# Designing a minibinder against an ASCH domain protein

The target was an ASCH domain-containing protein from a marine sediment metagenome.

Target sequence: MKELYSKYKIQKMNGKPIDPNAQYFVLRLDTDPAARAAMLTYAAGVERNGEVEFAEGIRGWIAPMSRGHFEQYINRSLKTMPRNQSFFHTKKQYRARTKTVTRRDGWAFAKVGDIVNGCEKCQGLRKGEKIVVMGQHRYTNLRWEPLSRMIDEPEYGKAEVILEGFPDMTPDEFVLFYCKAMNCTPKKLVHRMEYVFVTRAE

Starting binder sequence: MPRGVSEEELLRLILSAYQVVVGADGSRERRLAEIMGYLDSLGDEELAEAVVELLARAMRRNGNPDADLVEEAYRRWRRRRRQ

All structures and outcomes here were predicted by computer, and none was tested by experiment.

## 1. Valine 22 to serine

The predicted outcome of swapping valine 22 to serine was a gain in binding. On the binder's first helix, valine had rested against target Arg83. Serine kept that contact and hydrogen-bonded to the backbone of target Asn84, which valine's side chain cannot do. Binder Gln19 lost its bond to Asn84, but binder Asn64 and Asp66 engaged Arg83. The swap was kept.

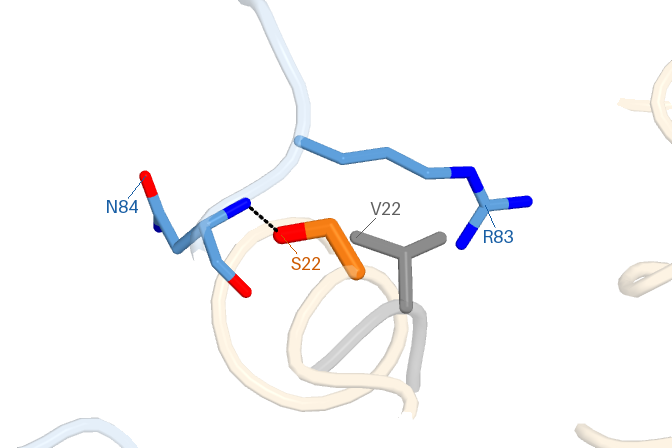
Valine 22 to serine, with the old side chain gray, the new one orange, and target Arg83 and Asn84 blue. Each close-up shows one of several predicted models, with close polar atoms joined by dashes; the discussion ignores those that don't recur across predictions.

## 2. Arginine 57 to tyrosine

Compared with the best design so far, the mutant carrying arginine 57 to tyrosine showed a loss of predicted affinity. This third-helix arginine had formed a salt bridge with target Glu71. Tyrosine still touched the glutamate but offered no opposite charge, probably the reason for the loss.

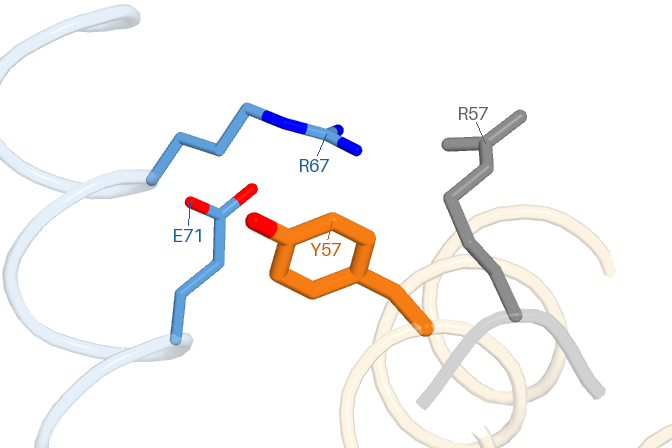
Arginine 57 to tyrosine, beside target Arg67 and Glu71.

## 3. Isoleucine 14 to leucine

The modelled effect of isoleucine 14 to leucine on affinity was detrimental. From the first helix, isoleucine had reached target Phe70 and Ile74, whereas leucine reached only Ile74. The side chains differ in branching rather than size, so shape seemed to matter on this hydrophobic patch.

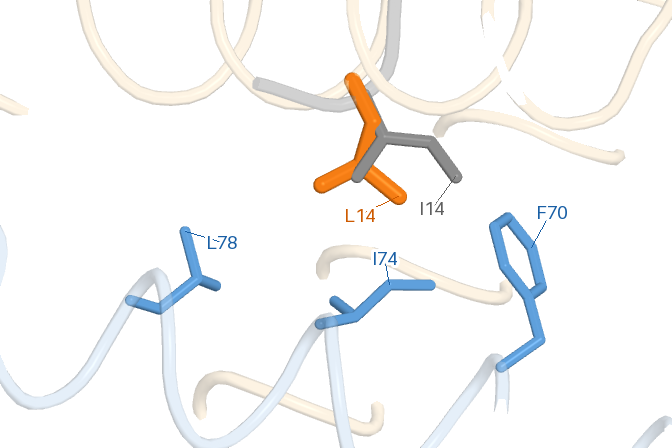
Isoleucine 14 to leucine, with target Phe70, Ile74 and Leu78.

## 4. Asparagine 62 to arginine

Swapping asparagine 62 to arginine resulted in weaker predicted binding. Both third-helix side chains lay against target Lys79, but only asparagine hydrogen-bonded to the backbone of target Asn75, perhaps because its short amide fitted the gap. Binder loop residues Ala24 and Gly26 also lost contacts.

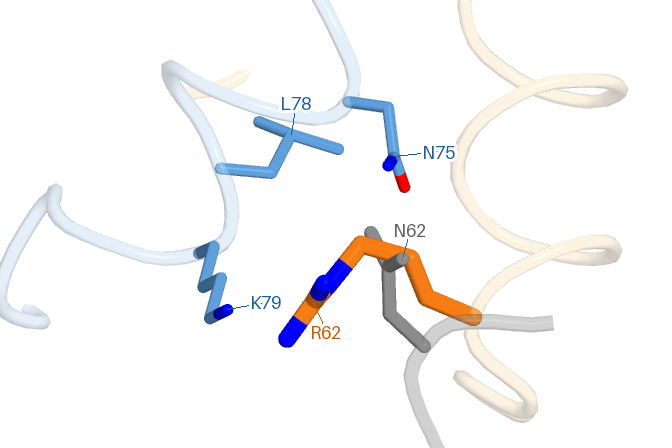
Asparagine 62 to arginine, near target Asn75, Leu78 and Lys79.

## 5. Serine 22 to tyrosine and glycine 23 to glutamine

The mutant combining serine 22 to tyrosine with glycine 23 to glutamine had lower computed affinity than the best design so far. Tyrosine leaned on target Arg83 and Trp107 but gave up serine's bond to the Asn84 backbone. Glutamine, in the adjoining loop, bonded to the backbone of target Cys122. Losing the serine bond may have outweighed these additions, though neither swap was tried alone.

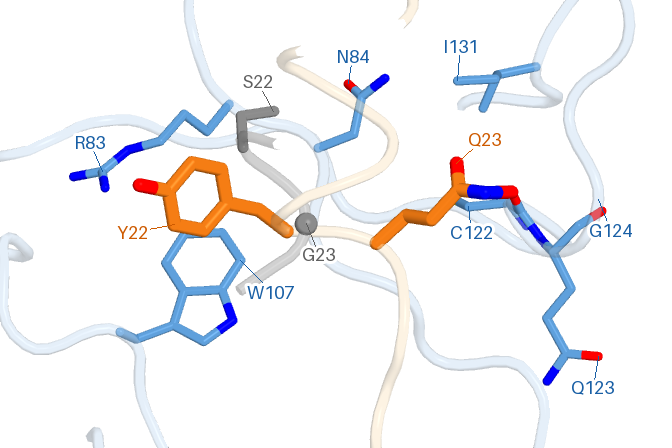
Serine 22 to tyrosine and glycine 23 to glutamine, among target Arg83, Asn84, Trp107 and Cys122.

## 6. Glutamate 7 to valine and serine 16 to arginine

Together, glutamate 7 to valine and serine 16 to arginine had a beneficial effect on predicted affinity. Both sat on the first helix. Valine retained contact with target Phe70 and added Pro64, both nonpolar partners. Serine had only grazed target Leu125, while the longer arginine hydrogen-bonded to the backbone of target Glu129. Either swap could have supplied the gain, and both were carried forward.

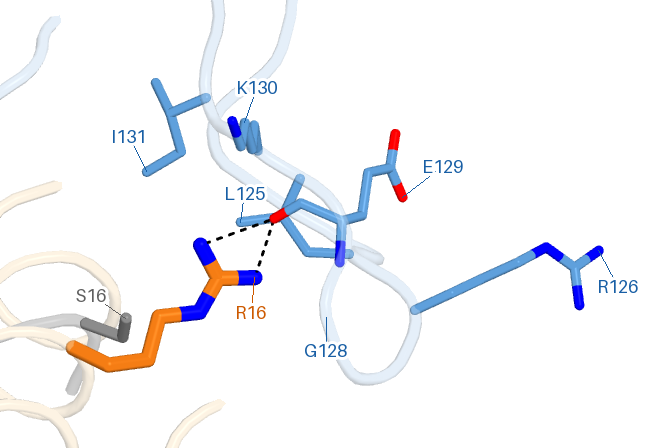
Serine 16 to arginine, with target Leu125, Glu129 and nearby residues.

## 7. Serine 22 to tryptophan and asparagine 62 to tyrosine

The outcome of serine 22 to tryptophan with asparagine 62 to tyrosine was a large loss of predicted binding. Serine had hydrogen-bonded to target Arg83 and Asn84, and asparagine to target Asn75. The mutant could not be placed reliably on the target, so its contacts were unknown. Bulky rings may have fitted poorly at one or both sites.

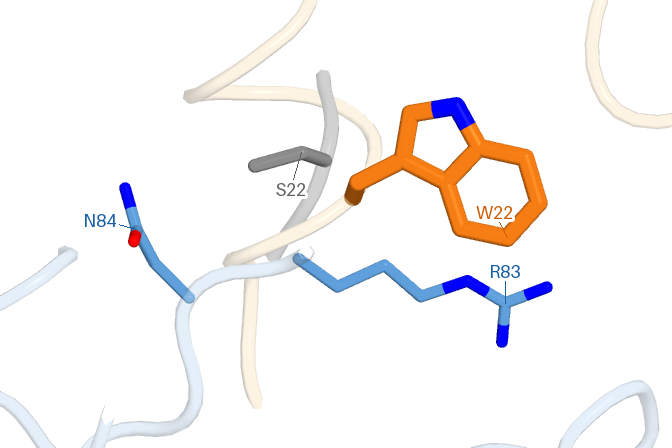
Serine 22 to tryptophan, with target Arg83 and Asn84.

## 8. Tyrosine 18 to tryptophan and glutamate 34 to methionine

Against the best design so far, the binder carrying tyrosine 18 to tryptophan and glutamate 34 to methionine lost modelled affinity. On the first helix, tryptophan still covered target Leu78 and Met81 and added Arg83, but lacked tyrosine's hydrogen bond to the Met81 backbone. On the second, methionine stayed against target Gln123 without glutamate's bond to the Gly124 backbone. Either missing bond might explain the result.

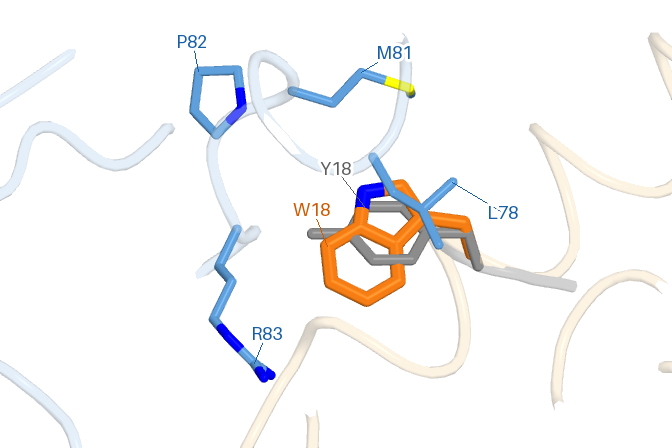
Tyrosine 18 to tryptophan, beside target Leu78, Met81, Pro82 and Arg83.

## 9. Aspartate 25 to proline and arginine 31 to tyrosine

The expected effect of aspartate 25 to proline with arginine 31 to tyrosine was strongly detrimental. The loop aspartate had made a salt bridge with target Arg104 and hydrogen bonds with target Trp107 and Gln123, all of which proline lost. On the second helix, tyrosine removed a positive charge near target Arg83 but found no steady partner. The aspartate seemed the likelier cause, although this mutant could not separate the swaps.

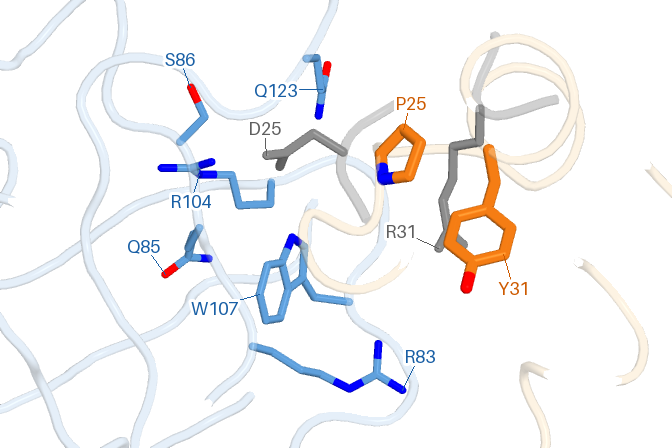
Aspartate 25 to proline and arginine 31 to tyrosine, with target Arg83, Arg104, Trp107 and Gln123.

## 10. Leucine 11 to tyrosine

Swapping leucine 11 to tyrosine brought no real change in predicted binding. On the first helix, tyrosine preserved leucine's contacts with target Phe70 and Tyr73, reached Ile74, and hydrogen-bonded to Ser77. Why these additions brought no gain was unclear, and leucine stayed.

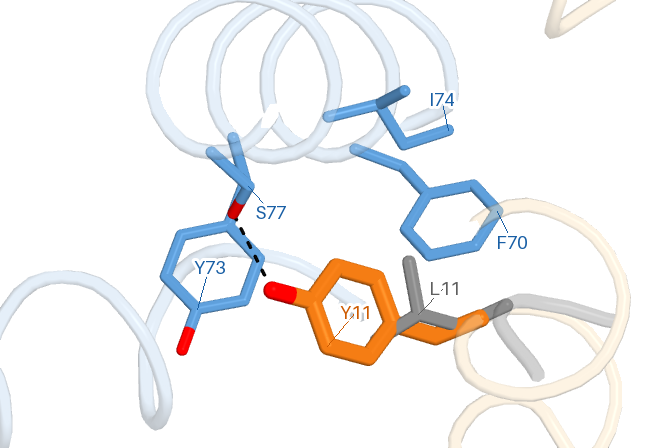
Leucine 11 to tyrosine, among target Phe70, Tyr73, Ile74 and Ser77.

## 11. Asparagine 64 to leucine

Relative to the best design so far, the mutant carrying asparagine 64 to leucine gained predicted affinity. This loop position traded a hydrogen bond to target Arg83 for hydrophobic contact with target Leu78. Meanwhile, binder Tyr18 and Val21 engaged Arg83, and binder Ala24 bonded backbone to backbone with target Trp107. Leucine may thus have helped seat the surrounding interface, and it was kept.

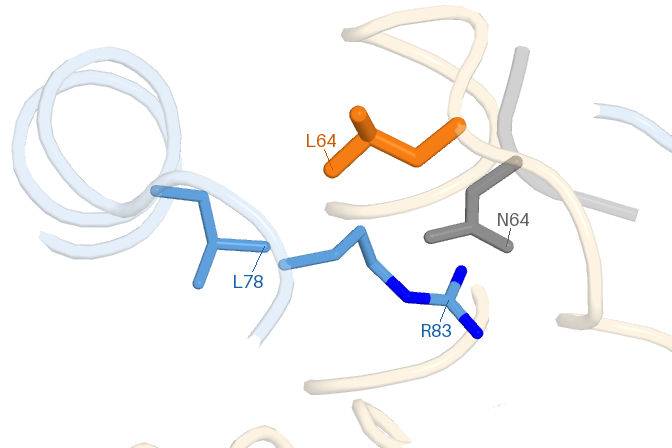
Asparagine 64 to leucine, near target Leu78 and Arg83.

## 12. Aspartate 25 to asparagine

The computed effect of aspartate 25 to asparagine on affinity was severely detrimental. No dependable arrangement of the complex emerged. Asparagine has nearly the shape of aspartate and can still hydrogen-bond, but carries no charge. This suggested that the salt bridge to target Arg104 was a central anchor.

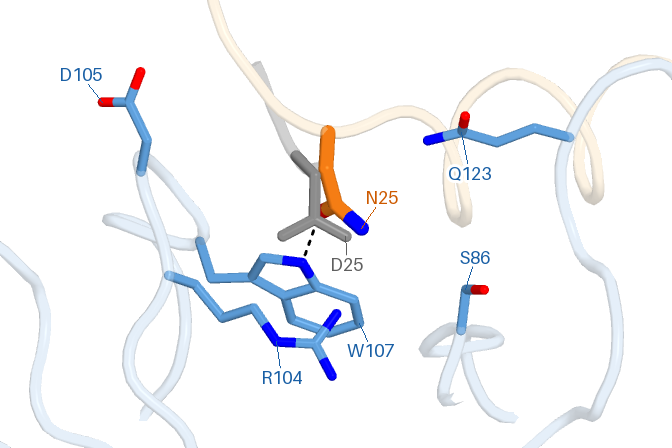
Aspartate 25 to asparagine, with target Arg104, Trp107 and Gln123.

## 13. Leucine 11 to isoleucine and leucine 54 to proline

The outcome of leucine 11 to isoleucine with leucine 54 to proline was essentially unchanged predicted binding. Isoleucine held target Phe70 and Tyr73 and added Ile74. Binder Leu54 had touched target Arg67, Phe70, Glu71 and Ile74, while proline touched only Phe70. Since proline usually disturbs helices, its tolerance in the third helix was surprising. The swaps may have offset each other, and neither was kept.

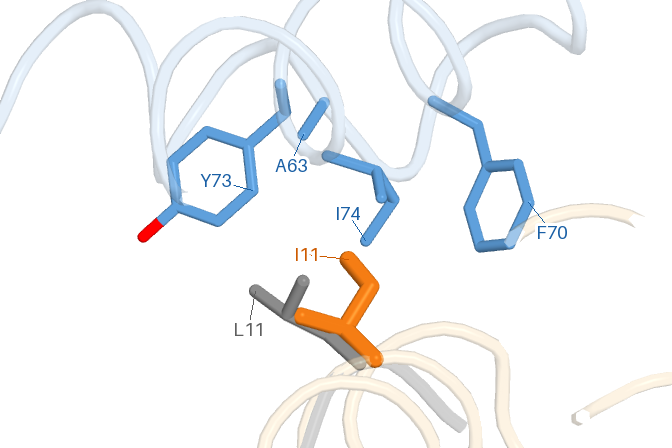
Leucine 11 to isoleucine, beside target Phe70, Tyr73 and Ile74.

## 14. Leucine 54 to lysine and leucine 55 to arginine

The mutant with leucine 54 to lysine and leucine 55 to arginine showed far lower modelled affinity than the best design so far. Its position on the target was too uncertain to assign contacts. Binder Leu54 had lain on the patch around target Phe70, while binder Leu55 had scarcely met target Leu78. Positive charges may have suited this largely hydrophobic surface poorly, or unsettled the binder's own fold.

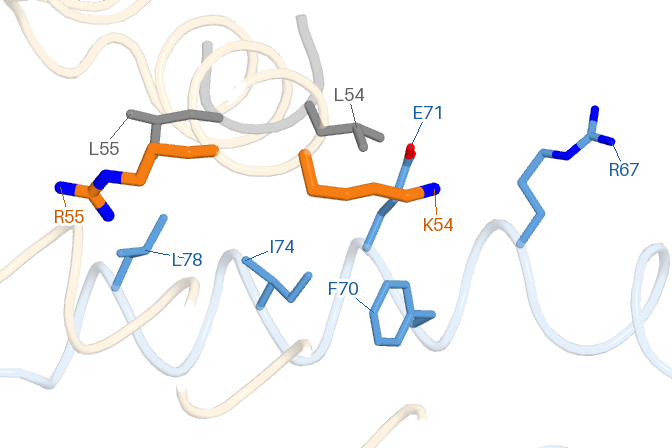
Leucine 54 to lysine and leucine 55 to arginine, with target Arg67, Phe70, Glu71, Ile74 and Leu78.

## 15. Methionine 59 to glutamate

The predicted effect of methionine 59 to glutamate was highly detrimental. The third-helix methionine had only brushed target Leu78. Glutamate formed a salt bridge with target Arg83, yet binder Tyr18 and Val21 lost that arginine, and binder Ser22 lost its bond to target Asn84. The new charge pair apparently displaced more useful interactions.

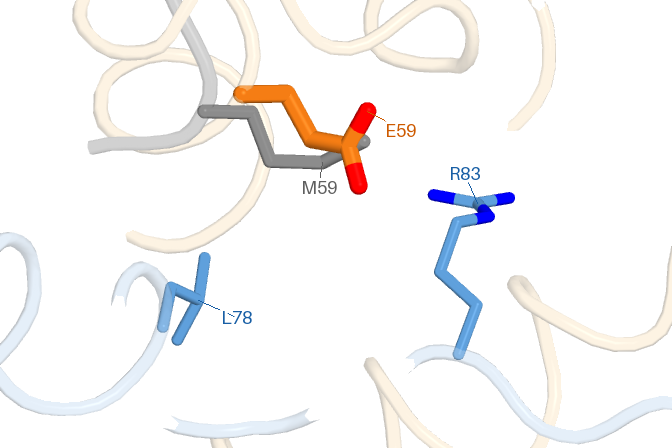
Methionine 59 to glutamate, near target Leu78 and Arg83.

## 16. Glycine 23 to phenylalanine

Swapping glycine 23 to phenylalanine led to a loss of computed binding. Glycine had made little contact, whereas the ring settled against target Cys122 and Gln123. However, binder Asp25 lost its hydrogen bond to Gln123, and binder Glu34 its bond to target Gly124. The loop may have depended on glycine's smallness or flexibility.

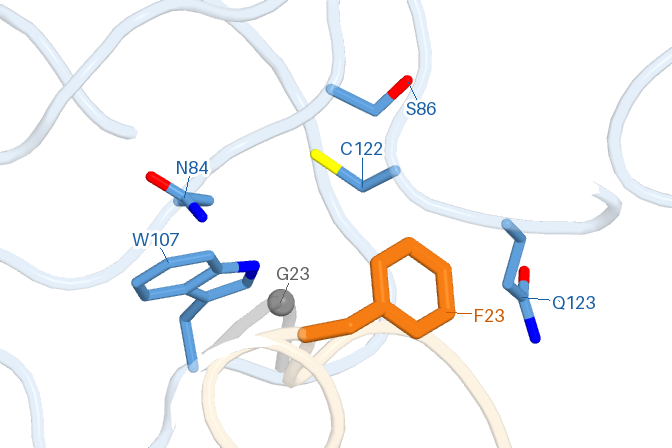
Glycine 23 to phenylalanine, among target Asn84, Trp107, Cys122 and Gln123.

## What this target wants from a binder

The best design overall was mutant 11, predicted to bind far better than the start. It carried glutamate 7 to valine, serine 16 to arginine, valine 22 to serine and asparagine 64 to leucine.

Final binder sequence: MPRGVSVEELLRLILRAYQVVSGADGSRERRLAEIMGYLDSLGDEELAEAVVELLARAMRRNGLPDADLVEEAYRRWRRRRRQ

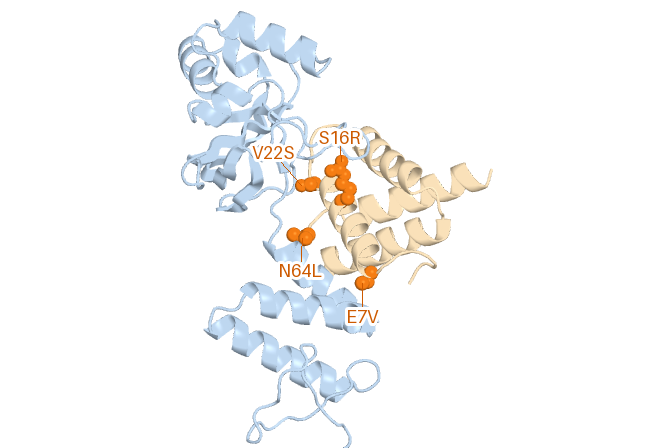
The final complex, with the target pale blue, the binder pale orange, and side chains that differ from the start as orange spheres.

The predictions favored a hydrophobic face along the target helix bearing Phe70, Ile74 and Leu78. On the binder, this meant isoleucine at 14 and leucine at 64, with more freedom at 11. Valine at 7 was favored together with arginine at 16, which reached the backbone of target Glu129.

They also favored specific charge pairs, above all binder Asp25 with target Arg104, and also binder Arg57 with target Glu71. Hydrogen bonds to the target's backbone came from the compact polar side chains of binder Ser22 and Asn62, and from binder Tyr18 and Glu34, which were tested only together.

The predictions argued against removing the charge at binder position 25, adding bulk at 22, 23 or 62, and placing charges at 59 or jointly at 54 and 55. New contacts often failed to help when they came at the expense of the hydrogen bonds around target Arg83, Asn84 and Gln123.